Researcher: The target is an AP2/ERF domain-containing protein, or possibly one domain of it: MARYYVNKNAQSNGDHEVHKYSCNWLPKIENRIYLGDFTNCRSAVNAAKKYYNKVNGCYFCSNECHTS

The starting design is a minibinder of 94 residues: GEVVVTYMIDGRPRRVRLPADSSPREIVRAVERAFRRIPRDSPTPDRVMVERLVGGTRRTYIFAENSDRPGYYDVTVDGEVVEYPADDLAAALQ

A model of the two together, with the target as the first chain:
């Protein structure tokens, strides 16, 4: 179980990245939405899709879900 | 091994490699150059990671600008955060 967040700000390609709380690149509190506790990034990405059409995993903390 | 400086552009890592025997001052210069390359409006937090071997163990340093204290950086080493003035960042690497 890990706490997951999605960045409110999109990358240049329109993707909103998902991060674990422990990520070195976790957005500031005002720039992130808490998604819940999950055992994997796929569940977190699915939760984030209720906020944004395009969602990606962070290269470092959610690499299994990183698509670009 | 080499000293590796990592920062993020558009969600992808960019890496700069320095000789393993690079001085703290040279590493700080690379960190400062990395910060200048991150776009001002980047959604990725302004952070630069340094990795190097110390006594055979990989050490990770995370440099972050402190928006509440201009001219200061927070440097995280093994989960411990210590604040350094910008003109003394090399002390974090001693």
């Amino acid at each position: 179980m890990a706490r997951y967040y999605v960045n409110k700000n999109a990358q240049s390609n329109g993707d909103h990245e998902v991060h674990k709380y422990s990520c070195n690149w976790l957005p500031k509190i005002e720039n992130r939405i808490y998604l819940g506790d999950f055992t994997n990034c796929r569940s977190a990405v699915n939760a984030a899709k209720k906020y944004y059409n395009k969602v990606n995993g962070c290269y470092f903390c959610s690499n299994e879900c990183h698509t670009s | 091994g080499e000293v590796v400086v990592t920062y993020m552009i558009d969600g992808r890592p960019r890496r700069v490699r320095l000789p393993a025997d690079s001085s703290p001052r040279e590493i700080v210069r690379a960190v400062e150059r990395a910060f200048r390359r991150i776009p001002r409006d980047s959604p990725t937090p302004d952070r630069v990671m340094v990795e190097r071997l110390v006594g055979g163990t990989r050490r990770t340093y995370i440099f972050a600008e402190n928006s509440d204290r201009p001219g200061y950086y927070d440097v995280t080493v093994d989960g411990e955060v210590v604040e350094y003035p910008a003109d003394d960042l090399a002390a974090a690497l001693q």

What does the site look like?

Modeller: The binder's strands cover an aromatic patch on the target, with M8 against target W25 and F60, P13 against Y59 and F60, and M49 against W25. Binder I62 rests on target N24. Binder loop residues D10, G11 and P43 meet the target's stretch from N7 to S12. Every structure and every effect on binding here is a computed prediction, not a measurement.

Researcher: Each round is compared with the best design so far, the reference. How does P43N change affinity for the target?

Modeller: It is predicted to lower it. The binder's loop proline lies against target N9, A10 and Q11, with a backbone hydrogen bond to N7. Asparagine keeps only the N9 contact, and a new bond from binder D10 to the backbone of target S12 apparently doesn't compensate.

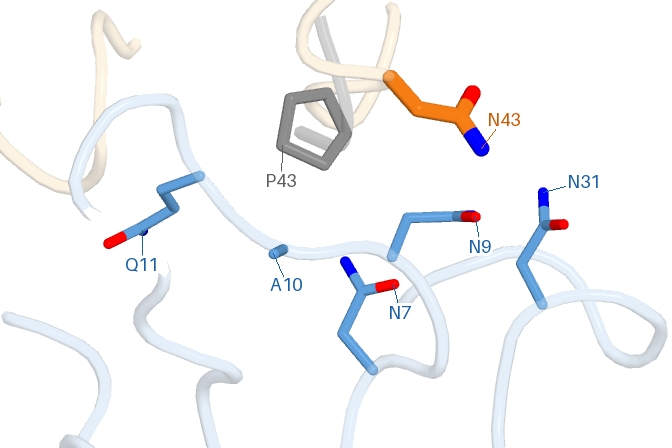
P43N near target N7, N9, A10, Q11 and N31, with the old side chain gray, the new one orange and target residues blue. Here and below, any dashes link polar atoms that lie close in one sampled model; the text counts only contacts that most of the models share.

Researcher: Is R15Y with D87T good or bad for binding?

Modeller: Good, by the prediction, and the pair enters the reference. On the binder's second strand, R15 grazes target Y59 and F60, while tyrosine grazes only F60. Loop position 87 has no lasting contact either way. Binder R47 comes to rest on target W25 as binder P45 leaves it. Neither change can be credited alone.

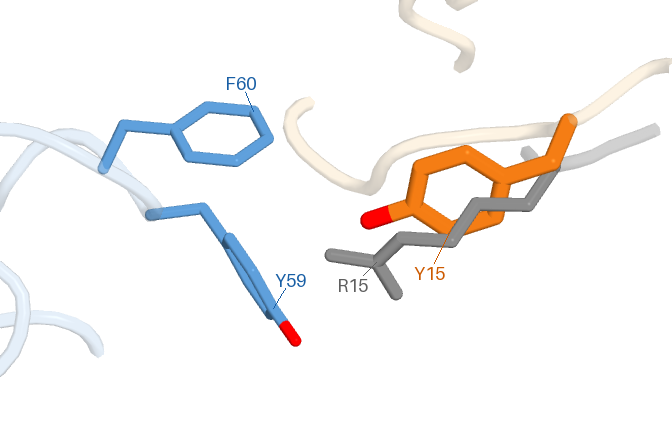
R15Y beside target Y59 and F60.

Researcher: What's the likely effect of P43S?

Modeller: A large loss in predicted binding. Serine keeps target N9 and A10 and adds hydrogen bonds to N7 and the A10 backbone, but gives up Q11. That suggests proline's shape and rigidity are worth more here than extra polar bonds.

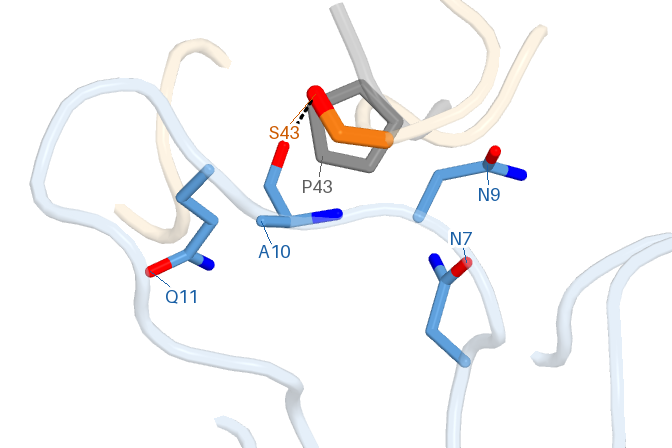
P43S with target N7, N9, A10 and Q11.

Researcher: Up, down or flat: how does P45R affect binding?

Modeller: Predicted binding goes up, so R45 is carried forward. Neither residue at this loop position holds a contact with the target. Binder G11 regains a backbone hydrogen bond to target Q11, so the benefit may be indirect.

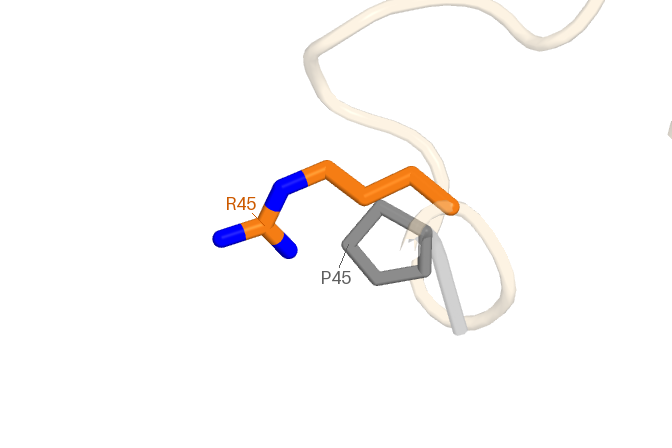
P45R, with no target residue close enough to draw.

Researcher: With R45 in place, does P43S improve or worsen binding?

Modeller: It is again predicted to worsen it sharply. This time serine loses both target A10 and Q11, keeping N9, and binder G11 loses its bond to Q11. The altered loop still seems to need this proline.

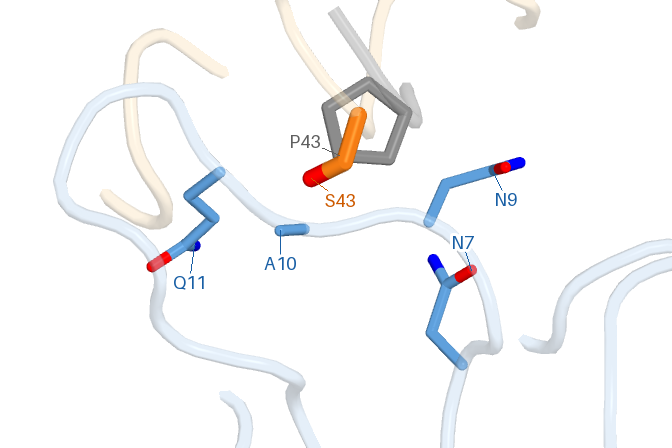
P43S in the R45 design, with target N7, N9, A10 and Q11.

Researcher: Where does V5I with Y15R land relative to the reference?

Modeller: Below it in the predictions. Position 5, on the binder's first strand, doesn't engage the target with either side chain, and position 15 only brushes target F60 before and after. The contacts don't explain the drop. It fits a preference for tyrosine at 15, but both rounds involving that position include a second change.

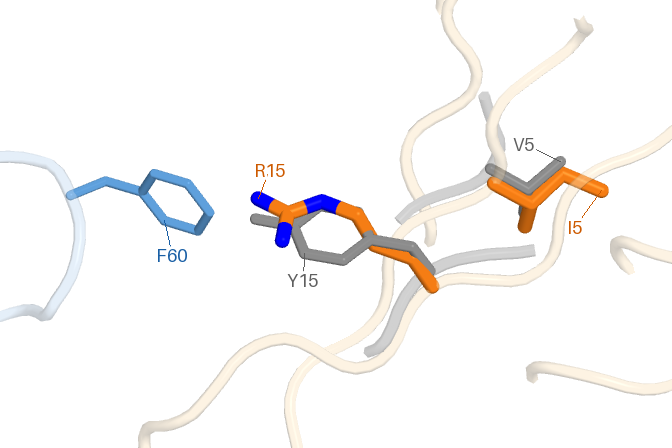
Y15R and V5I, with target F60.

Researcher: What does M8V do to affinity?

Modeller: It is expected to lower it. Valine on the first strand still touches target W25 and F60, though the bond from binder G11 to target Q11 disappears. A short, branched side chain may fill the space by those rings less well than flexible methionine.

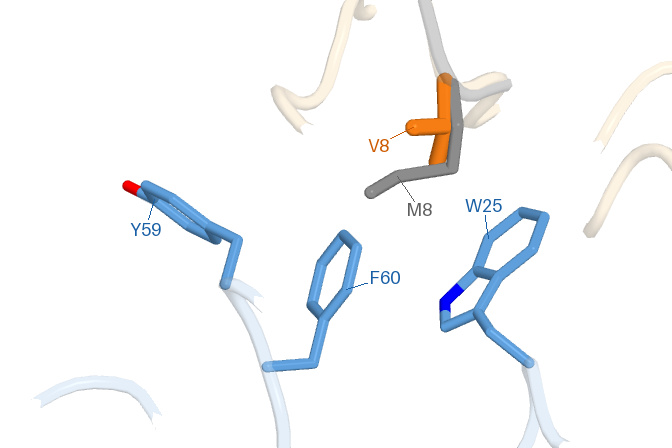
M8V with target W25, Y59 and F60.

Researcher: Good or bad for binding: P43Q with I62P?

Modeller: Very bad, as modelled, and the binder shifts on the target. Glutamine keeps only target N9, and proline at 62 loses target N24. Backbone bonds from binder G11 to target Q11 and from binder E65 to target K28 also go. Proline lacks a backbone NH and may disturb the fourth strand, but the two changes can't be separated.

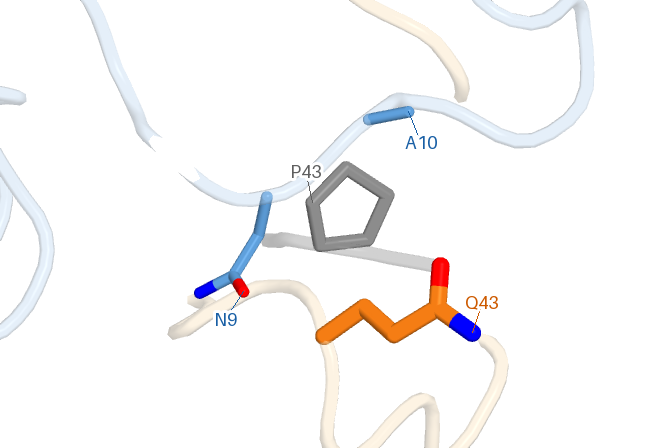
P43Q near target N9 and A10, with the old binder laid onto the new pose.

Researcher: What effect is R14E likely to have?

Modeller: A large predicted loss in binding. Neither side chain at this second-strand position has a persistent target contact, yet binder P43 comes off target A10 and Q11, and binder G11 loses its bond to Q11. Reversing the charge may upset how the binder holds its loops.

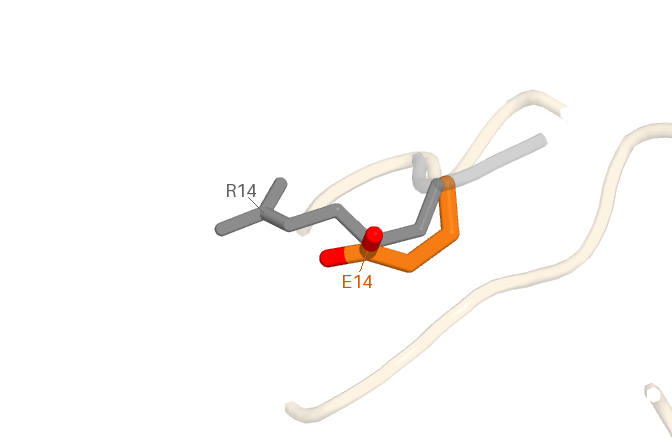
R14E, with no target residue near enough to show.

Researcher: Do Y7F and R12P together send binding up or down, or leave it flat?

Modeller: Far down, in the prediction. In the reference, binder Y7 skims target W25, and binder R12 skims target Y59, H66 and S68. The variant can't be placed reliably, so its contacts are unknown. Proline could distort the second strand, though this round alone can't assign blame.

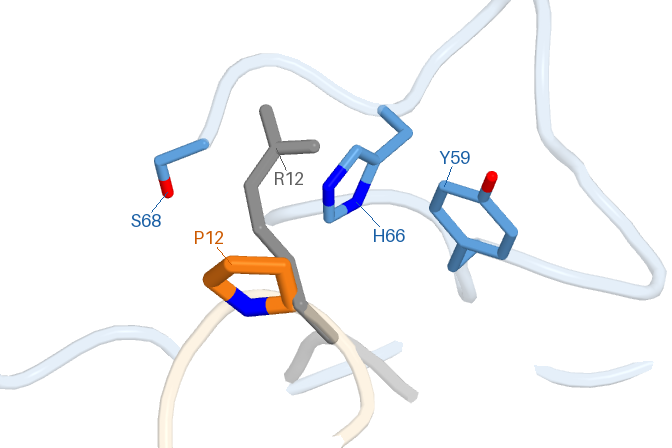
R12P with target Y59, H66 and S68.

Researcher: Does T44D improve or worsen binding?

Modeller: It improves predicted binding and joins the reference. Threonine at this loop position has no stable target contact by now, whereas aspartate hydrogen-bonds to target Q11. A carboxylate is a good acceptor for glutamine's amide, which plausibly explains the gain. Binder R12 also settles against target H66.

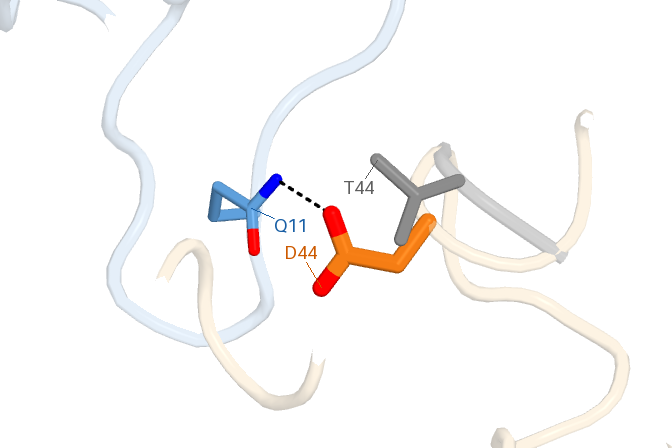
T44D beside target Q11.

Researcher: Where does M49F land against that reference?

Modeller: Far below it in computed binding. Phenylalanine on the third strand touches target N24 and W25, as methionine does, but binder I62 leaves N24 and binder E65 loses its bond to target K28. The rigid ring may push the neighbouring strand away from the target.

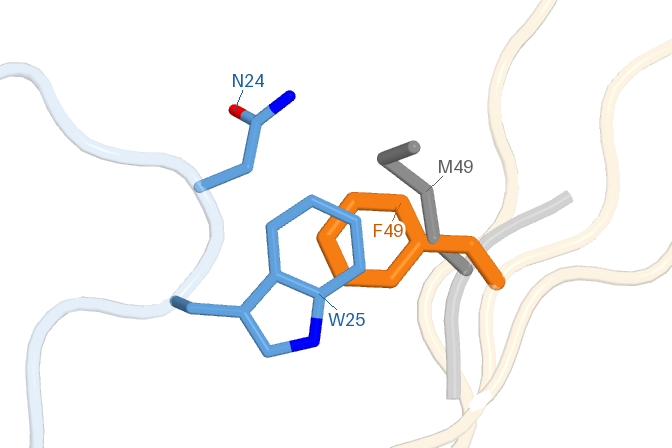
M49F with target N24 and W25.

Researcher: How do D46E and E65D together change affinity?

Modeller: They are predicted to leave it about the same, so the reference stays. Binder D46, in a loop, lies against target K28. The longer glutamate instead touches target P27 and hydrogen-bonds to N31 and the K28 backbone. Binder position 65 keeps its backbone bond to K28. New contacts evidently don't guarantee a better design.

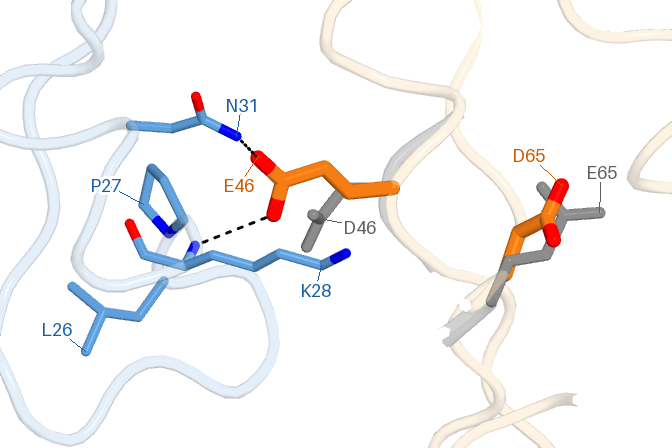
D46E and E65D with target L26, P27, K28 and N31.

Researcher: Is M8R with M49R good or bad for binding?

Modeller: Very bad, according to the prediction. Binder R8 still touches target W25 and F60 and adds a salt bridge to E17. Binder R49 stays on target W25 and hydrogen-bonds to N24. The cost of burying charge against an aromatic patch may outweigh those bonds, though each change's share is unknown.

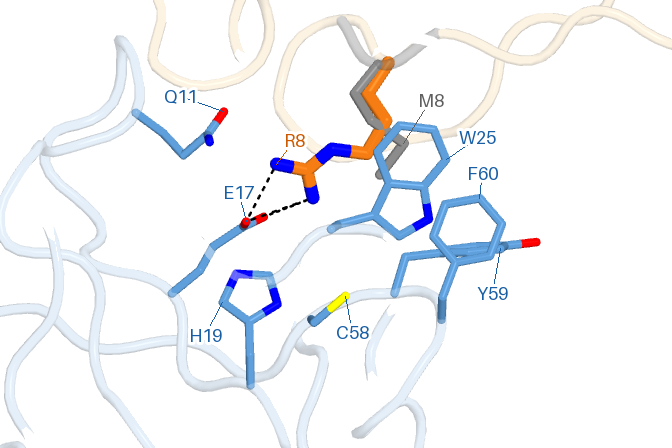
M8R among target residues including E17, W25, Y59 and F60.

Researcher: What's the likely effect of G11Y?

Modeller: A large loss in modelled binding. Glycine's backbone bond to target Q11 gives way to tyrosine lying across N9, A10 and Q11. Binder D10 gains contact with target S12, but binder R12, P13 and P43 lose target H66, Y59 and A10 respectively. This loop probably needs glycine's small size or backbone freedom.

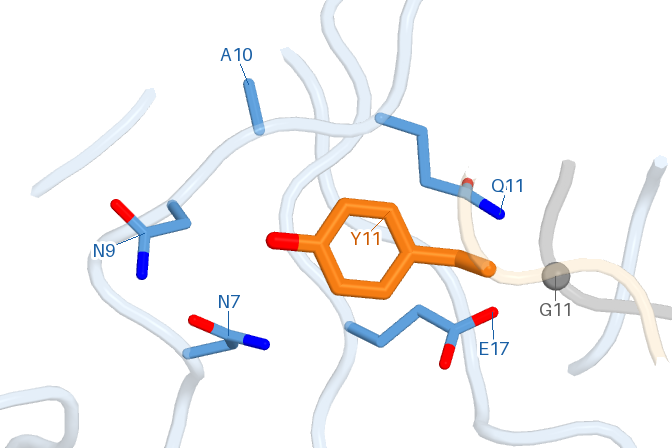
G11Y with target N7, N9, A10, Q11 and E17.

Researcher: Up, down or flat for D10E with P13I?

Modeller: Predicted binding goes steeply down. In the reference, binder D10 hydrogen-bonds to target S12 and binder P13 sits on target Y59 and F60. The variant has no trustworthy placement to compare. Proline rings often fit well against aromatic faces, and glutamate may overreach the serine, so either change could matter.

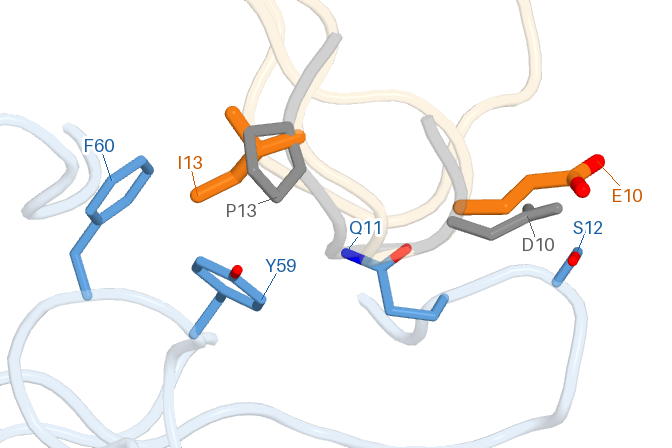
P13I and D10E laid onto the earlier design's pose, with target Q11, S12, Y59 and F60.

Researcher: Does Y7F alone improve or worsen binding?

Modeller: Neither. It is predicted to be neutral and isn't kept. Both rings make only glancing contact with target W25, so the hydroxyl seems dispensable. That points to R12P as the damaging change in the earlier pair, although the reference has since gained D44.

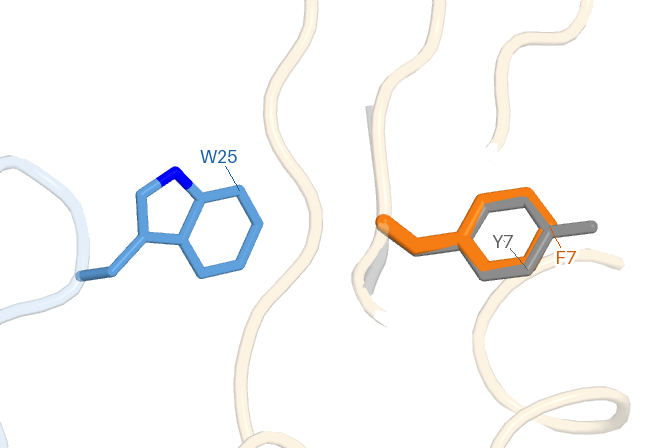
Y7F beside target W25.

Researcher: Where does M8F with G11K land relative to the reference?

Modeller: Far below it, as computed. Binder M8 normally rests on target W25 and F60, and binder G11 bonds to target Q11, but the variant's position is too uncertain to read contacts from. Both changes add bulk at positions that already look sensitive, and either could be responsible.

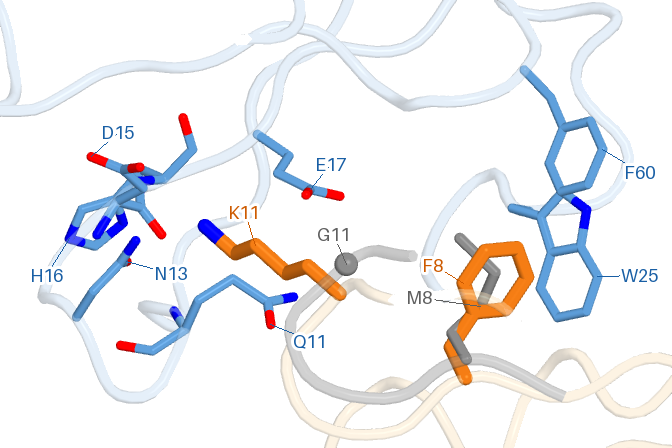
G11K and M8F laid onto the earlier design's pose, with target residues including Q11, E17, W25 and F60.

Researcher: Which design comes out best overall?

Modeller: The one carrying R15Y, T44D, P45R and D87T. Its predicted binding is far better than the starting design's, and its interface is modelled with confidence. Its sequence is: GEVVVTYMIDGRPRYVRLPADSSPREIVRAVERAFRRIPRDSPDRDRVMVERLVGGTRRTYIFAENSDRPGYYDVTVDGEVVEYPATDLAAALQ

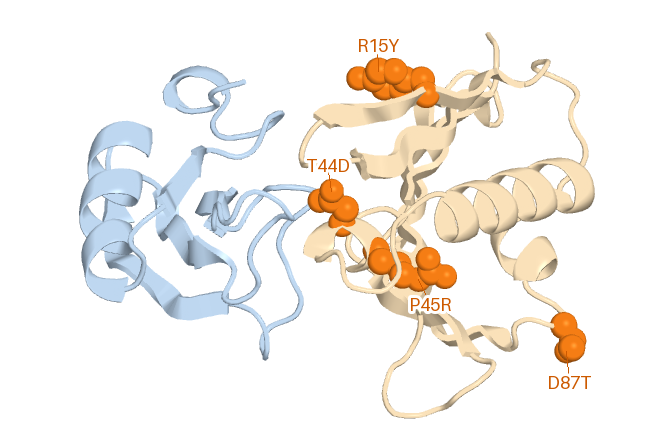
The final complex, with the target pale blue, the binder pale orange and side chains that differ from the start as orange spheres.

Researcher: What does this target want from a binder?

Modeller: Over target W25, Y59 and F60, the predictions favor nonpolar side chains that fit closely: flexible methionines at binder positions 8 and 49, alongside P13. Along target N9 to S12, they favor a binder with proline at 43, glycine at 11 and an acceptor such as aspartate at 44, while D10 bonds to target S12. Binder R47, I62 and E65 hold the target's loop from N24 to K28. Arginine at binder position 45 and the pairing of Y15 with T87 are also favored, despite little direct contact.

The predictions argue against replacing binder P43, shortening M8, putting a large ring at 11 or 49, or turning both methionines into arginines. They also disfavor reversing the charge at binder R14 and, less certainly, introducing proline into the strands. An added hydrogen bond or salt bridge seems worthwhile only when the existing fit survives.